User: The target is a nitroreductase from an unclassified Chloroflexota bacterium, possibly a single domain of it: MVEKIKDTQPPRGLARLGWRAPIWFYRLGLGSLLGGRFVLLNHIGRKSGQPRQAVLEVIQHNQETGAYVVASGFGEKSDWYQNVIAHPEITLQVKKKRLTAYAERLELSQATEVMLDYNRHHPAALRTLAGILGYRTDGSETDVRFLAGVIPIVALKPRIL

The starting minibinder is: DLKKKLKIFLKISKIGKEALEEAYKNGEITEDEAIFKQYQYDYFDSVAEKALKKVEDEEEEEQ

Modelled complex:
């Protein structure tokens, strides 16, 4: 039986500063040190219209298209995911570059290929991602294909100006 | 300067790790959520600590 202990709430005050430490990494100008493993996403709150920020791990960088592929670890209910679906024109910071981009959820076949590749290169990270959504996995290809169907995988596609 | 920015980040990160531990102990987040967020802090801290050591080593060579 799954028991919900408490609704998740962000900390307030100084603890909120620390809770948001990854965003501050970019604001302090340190983003180059991460290479392409993370991006800072600037997105629009779908109800408030207010700018929001999230730091997302890049699970794949498509060298041909330039797209940064990210996963919604909290699923479809994730605020950043819902916000980029509602307002797909977003900006990214990768290293020190600021890019305009368009967010698009990958179809199942593309998401599956991304997740199989992610599992090959970062199997422990994949198991952690699955665990957030309540799935245990041994990392088998069958499990990875299932996860690709339940975890939203989003391509952040840079625009050419 | 870079050294100062790295030290500021590590202080902010320490506050965040303490808040994470408290949130987990109070049942405000699940174990898997805590592991996920801890992974992110650890990765960022590792990057900052390596960069800080490199800067400090370079300063010793110059002095």
């Amino acid at each position: 039986m799954v028991e919900k202990i408490k609704d998740t709430q962000p900390p307030r005050g100084l603890a909120r500063l620390g809770w948001r430490a990854p965003i501050w990494f970019y604001r302090l100008g340190l983003g180059s040190l991460l290479g392409g493993r993370f991006v800072l996403l600037n997105h629009i709150g779908r109800k408030s219209g207010q700018p929001r920020q999230a730091v997302l791990e890049v699970i794949q960088h498509n060298q041909e298209t330039g797209a940064y592929v990210v996963a919604s670890g909290f699923g479809e209910k994730s605020d950043w995911y819902q916000n980029v679906i509602a307002h797909p024109e977003i900006t990214l910071q990768v290293k020190k570059k600021r890019l305009t981009a368009y967010a698009e959820r990958l179809e199942l076949s593309q998401a599956t290929e991304v997740m199989l590749d992610y599992n090959r290169h970062h199997p422990a990270a994949l198991r952690t991602l699955a665990g957030i959504l309540g799935y245990r996995t041994d990392g088998s290809e069958t499990d990875v294909r299932f996860l690709a169907g339940v975890i939203p995988i989003v391509a952040l596609k840079p625009r050419i100006l | 300067d870079l050294k100062k920015k790295l030290k500021i980040f590590l202080k902010i990160s320490k506050i965040g790790k303490e808040a994470l531990e408290e949130a987990y102990k109070n049942g405000e987040i699940t174990e898997d959520e805590a592991i996920f967020k801890q992974y992110q802090y650890d990765y960022f801290d590792s990057v900052a600590e390596k960069a800080l050591k490199k800067v400090e080593d370079e300063e010793e060579e110059e002095q």

Where do they meet?

Model: Both the structures and the binding changes described here are computed, not measured. The binder's two helices, joined by a loop, cover a largely hydrophobic site. Helix 1 follows the target's L17 to L30 stretch, including W19, W24 and F25. Helix 2 shares part of that stretch and reaches target L34, R37, F38, V55, F74 and I132. Each candidate is compared with the baseline, the best design so far.

User: What's the binding verdict on F36E?

Model: Unfavorable: weaker predicted binding. In helix 2, the binder's F36 rests against target I132, whereas glutamate meets target F74 instead. Trading an aromatic ring for a charge probably sacrifices useful hydrophobic contact.

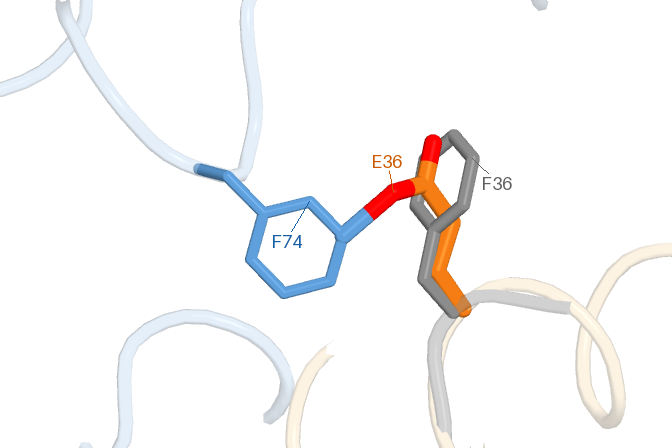
F36E near target F74, with the old binder laid onto the new pose, the old side chain gray, the new one orange and the target's residues blue. In every panel, a dashed line is a polar contact in that particular model; the text counts only contacts that most of the models share.

User: Choose one label for Q40V: beneficial, detrimental, or neutral.

Model: Beneficial, by prediction, so Q40V enters the baseline. Both side chains touch target P22 from helix 2, and binder A19 gains contact with target W19. A compact, nonpolar valine plausibly suits the proline ring better than a polar amide does.

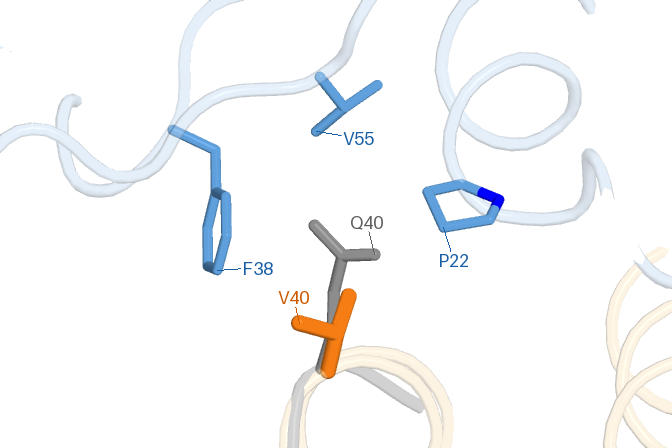
Q40V with target P22, F38 and V55.

User: How should F9I rank against the baseline?

Model: Below it in predicted binding. The binder's F9, in helix 1, lies against target A21 and F25. Isoleucine keeps F25 but trades A21 for target W24, L28 and L30, while binder I8 loses target L28 and binder F44 loses target Y26. The new contacts apparently do not make up for the ring's fit.

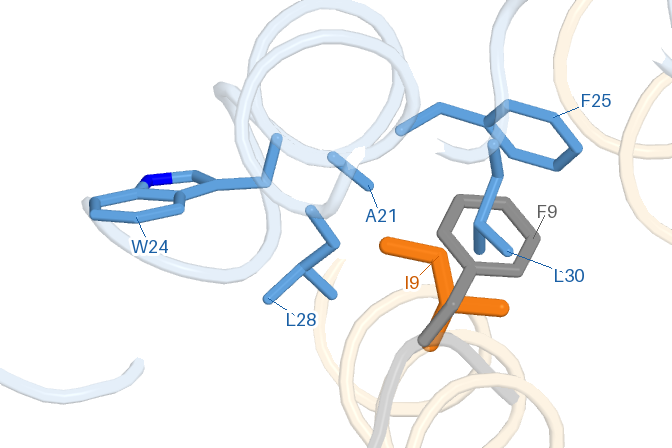
F9I with target A21, W24, F25, L28 and L30.

User: Evaluate the effect of A51L on affinity.

Model: Predicted affinity decreases. Either residue at this helix 2 position touches target L33, but with leucine present, binder V47 loses its own contact there. The bulkier side chain may crowd its neighbor out.

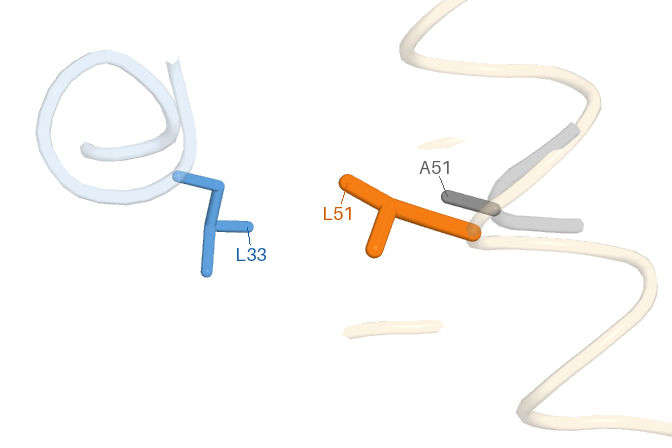
A51L beside target L33.

User: What's the verdict on A19F?

Model: Indifferent: no real change in predicted binding, so A19 stays. This helix 1 alanine touches target W19. Phenylalanine reaches target A15 instead, and binder A23 also loses W19, so the gain and losses may cancel.

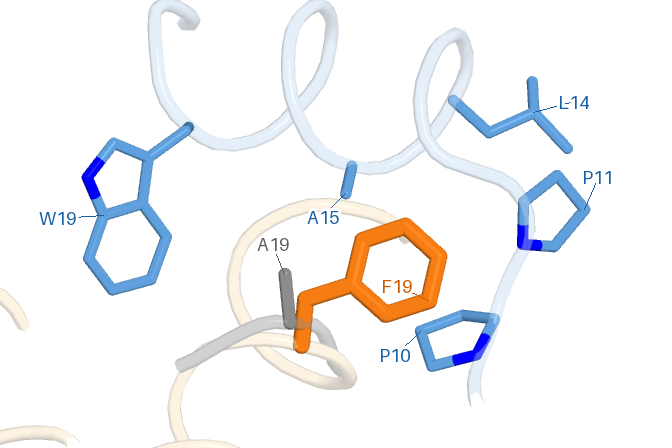
A19F with target P10, P11, L14, A15 and W19.

User: Is I8L beneficial, detrimental, or neutral?

Model: Neutral in the predictions, and I8 is retained. Both isomers lean on target L28 from helix 1, suggesting that this contact tolerates either branching pattern.

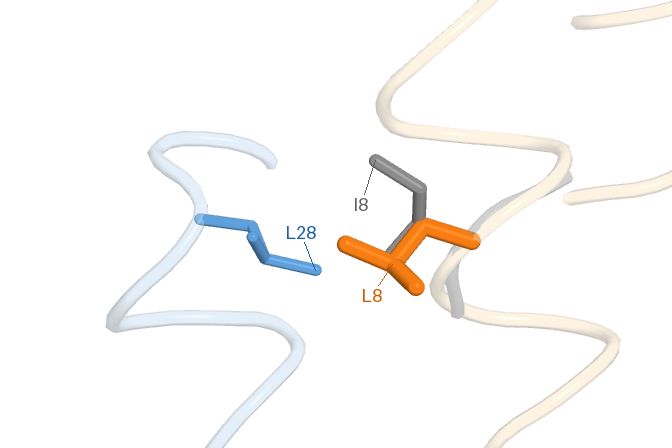
I8L beside target L28.

User: Where does the F44I candidate rank?

Model: Far below the baseline in predicted binding. From helix 2, the binder's F44 nestles among target P22, F25, Y26, L34, F38 and V55. Isoleucine loses Y26, F38 and V55, probably because it cannot fill the pocket. Target W19 also loses its contact with binder A19 and its backbone hydrogen bond with binder K37. New contacts from binder Y39 to target T128 and binder Y41 to target P22 do not compensate.

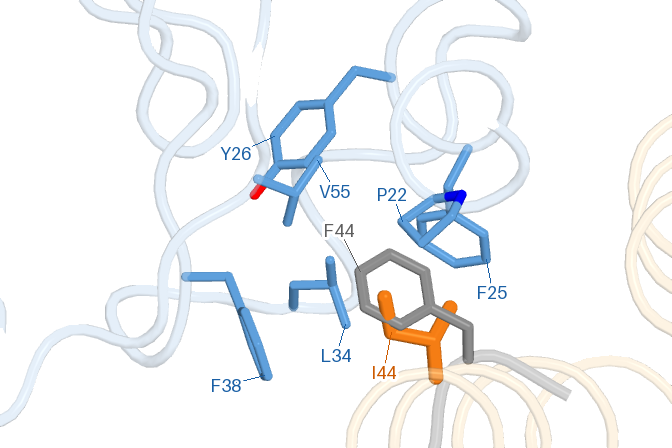
F44I with target P22, F25, Y26, L34, F38 and V55.

User: What does Y43L do to affinity?

Model: Computed affinity decreases. Tyrosine and leucine both meet target R37 and F38 from helix 2, so the contacts alone do not explain it. Tyrosine's flat ring and polar tip may together suit that surface better.

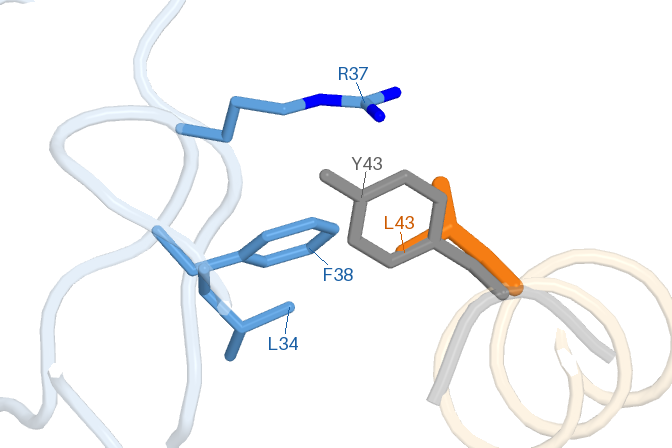
Y43L with target L34, R37 and F38.

User: What's the binding verdict on E28S?

Model: Indifferent: no real change is predicted, and E28 stays. In the baseline, this binder loop residue only grazes target K6 and T8, and serine makes no lasting contact. There seems to be little to lose.

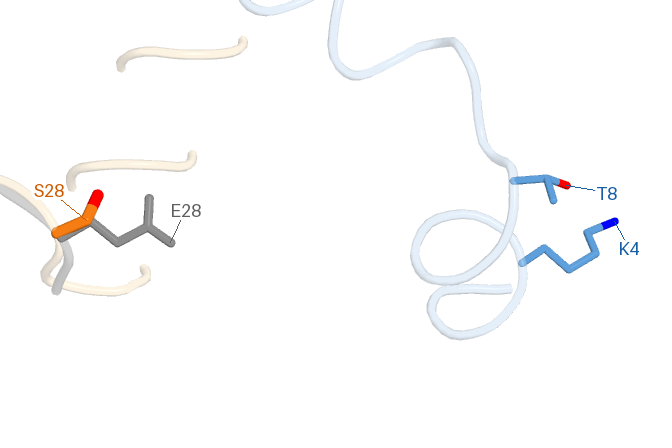
E28S with target K4 and T8.

User: Which label fits F36I: beneficial, detrimental, or neutral?

Model: Detrimental to predicted binding. Isoleucine preserves the contact with target I132, but binder F44 loses target V55. Hydrophobicity alone appears insufficient at binder position 36, where a ring may help seat helix 2.

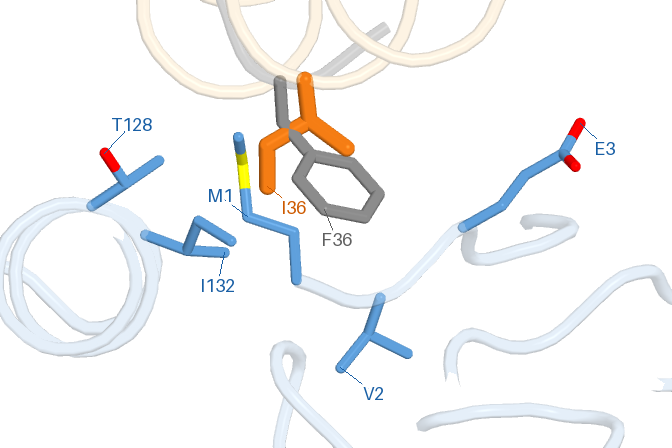
F36I with target M1, V2, E3, T128 and I132.

User: How should F44L rank against the baseline?

Model: Far below it, by prediction. Like isoleucine, leucine keeps target P22, F25 and L34 but misses Y26, F38 and V55. Binder K37 again loses its hydrogen bond to the target's W19 backbone. Together, these substitutions suggest that the pocket needs the reach and flat shape of phenylalanine.

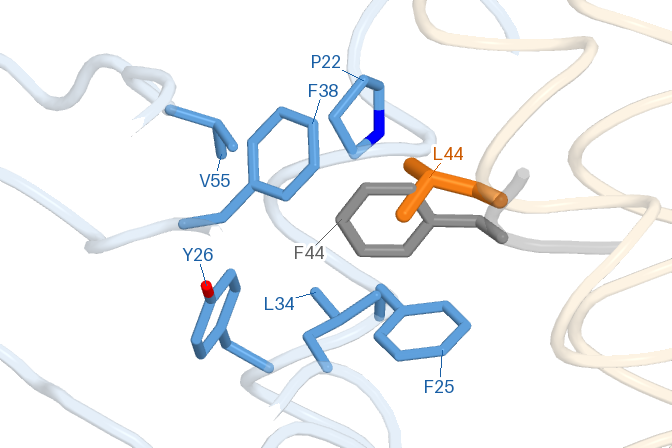
F44L with target P22, F25, Y26, L34, F38 and V55.

User: Evaluate the effect of I29V on affinity.

Model: No discernible effect is predicted, so I29 remains. In the baseline, this loop isoleucine just brushes target T8, while valine settles against target W19. That small nonpolar contact apparently adds little.

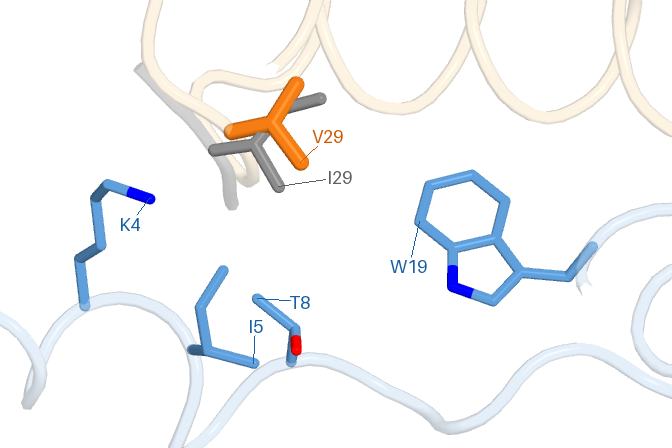
I29V with target K4, I5, T8 and W19.

User: What's the verdict on Y43F?

Model: Unfavorable: weaker binding is expected. Phenylalanine keeps target R37 and F38 and even adds L34, so lost contacts are no explanation. With leucine also faring worse, the hydroxyl seems to matter, perhaps by suiting the polar surroundings of the arginine, although no hydrogen bond from it is predicted.

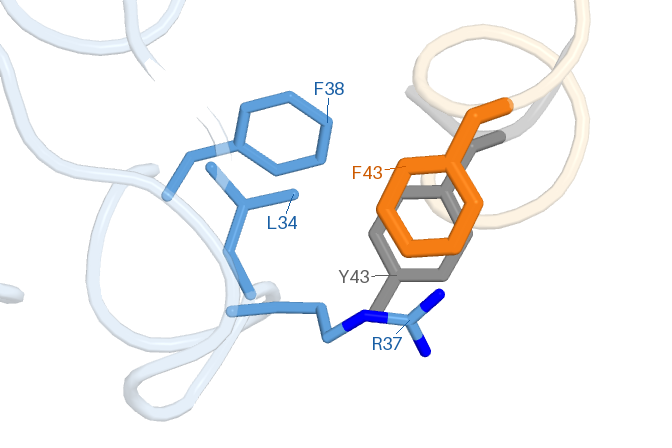
Y43F with target L34, R37 and F38.

User: Choose a label for L2I: beneficial, detrimental, or neutral.

Model: Neutral, as modelled, and L2 is kept. At the start of helix 1, either residue only skims target L30. Binder K37 loses its hydrogen bond to the target's W19 backbone here too, which suggests that this loss alone does not explain the large drops at position 44.

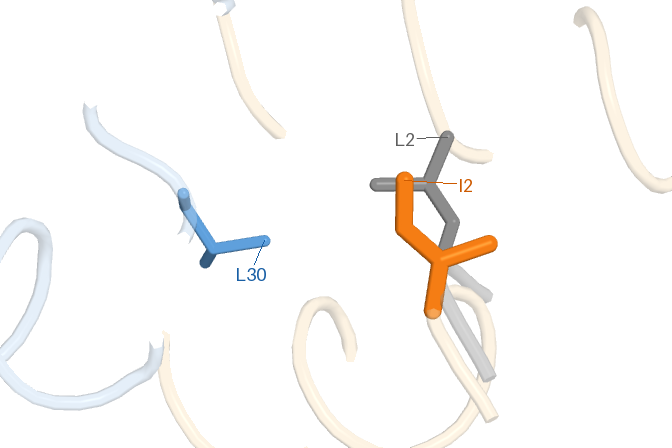
L2I beside target L30.

User: Where does the V47M candidate rank?

Model: Level with the baseline in predicted binding, so V47 stays. This helix 2 valine touches target L33 and L34. Methionine keeps only L34, while binder F36 gains target T128, possibly an even exchange.

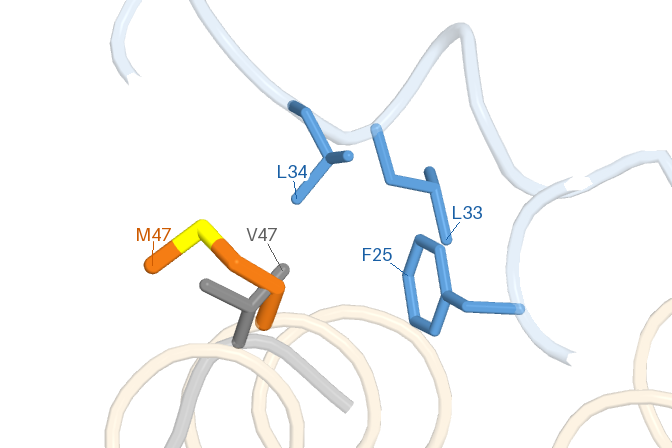
V47M with target F25, L33 and L34.

User: How does F36Y affect affinity?

Model: Predicted affinity increases, and F36Y joins Q40V in the baseline. Tyrosine retains target I132, adds target T128 and forms a hydrogen bond with target E57. Binder K5 also gains contact with target L30. The likely advantage is that tyrosine keeps the ring that glutamate and isoleucine lack while offering a hydroxyl to a nearby carboxylate.

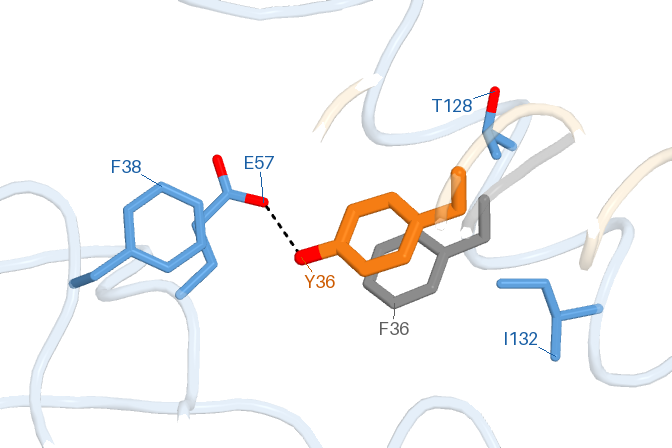
F36Y with target F38, E57, T128 and I132.

User: What's the binding verdict on E33Q?

Model: Indifferent: no real change in computed binding, so E33 remains. From helix 2, glutamate lies against target F74 and I132, and glutamine keeps only F74. Neither the charge nor that I132 contact appears decisive.

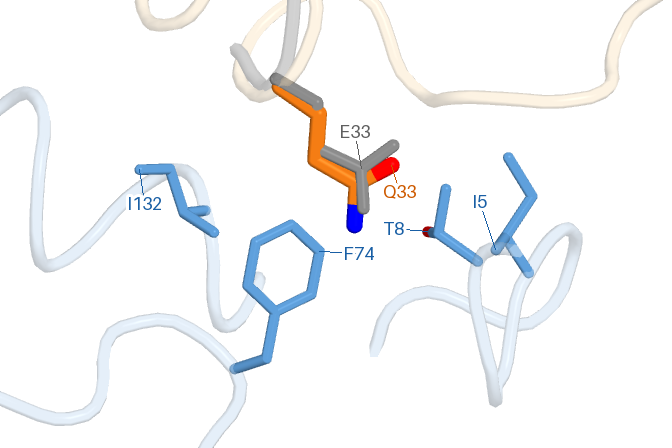
E33Q with target I5, T8, F74 and I132.

User: Which design is best overall?

Model: The Q40V+F36Y design, which ranks above the start in predicted binding and has a confidently modelled interface. Its sequence is: DLKKKLKIFLKISKIGKEALEEAYKNGEITEDEAIYKQYVYDYFDSVAEKALKKVEDEEEEEQ

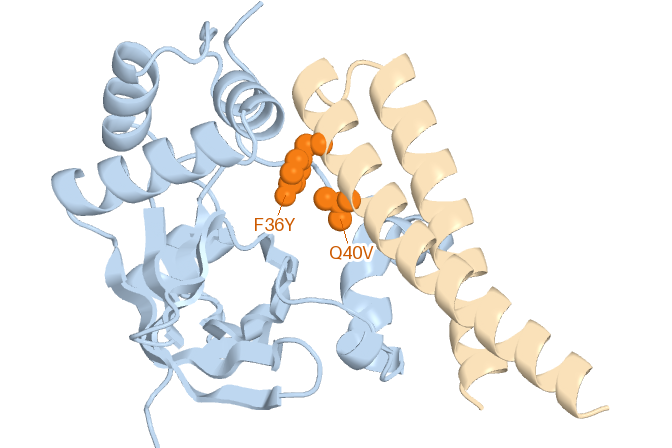
The whole final complex, with the target pale blue, the binder pale orange and the side chains changed by Q40V+F36Y as orange spheres.

User: What does this target want from a binder?

Model: The predictions favor a closely fitted hydrophobic center bordered by tyrosines. On binder helix 2, that means phenylalanine at 44, reaching target Y26, F38 and V55, and a compact nonpolar valine at 40 against target P22 and F38. Tyrosine is preferred at 36, where it spans target I132 and E57, and at 43, beside target R37 and F38. On helix 1, phenylalanine is favored over isoleucine at 9, against target A21 and F25.

The modelled interface also has hydrogen bonds from binder Y39 to target R37 and E57, and from binder K37 and Y41 to the target backbone around W19, though no substitution tests those binder residues directly.

The predictions argue against replacing the rings at binder positions 9, 36, 43 and especially 44 with branched aliphatic side chains. They also disfavor glutamate at 36, removing the hydroxyl at 43, and enlarging A51 to leucine. Binder positions 2, 8, 19, 28, 29, 33 and 47 each tolerate the substitution tried, with no predicted gain.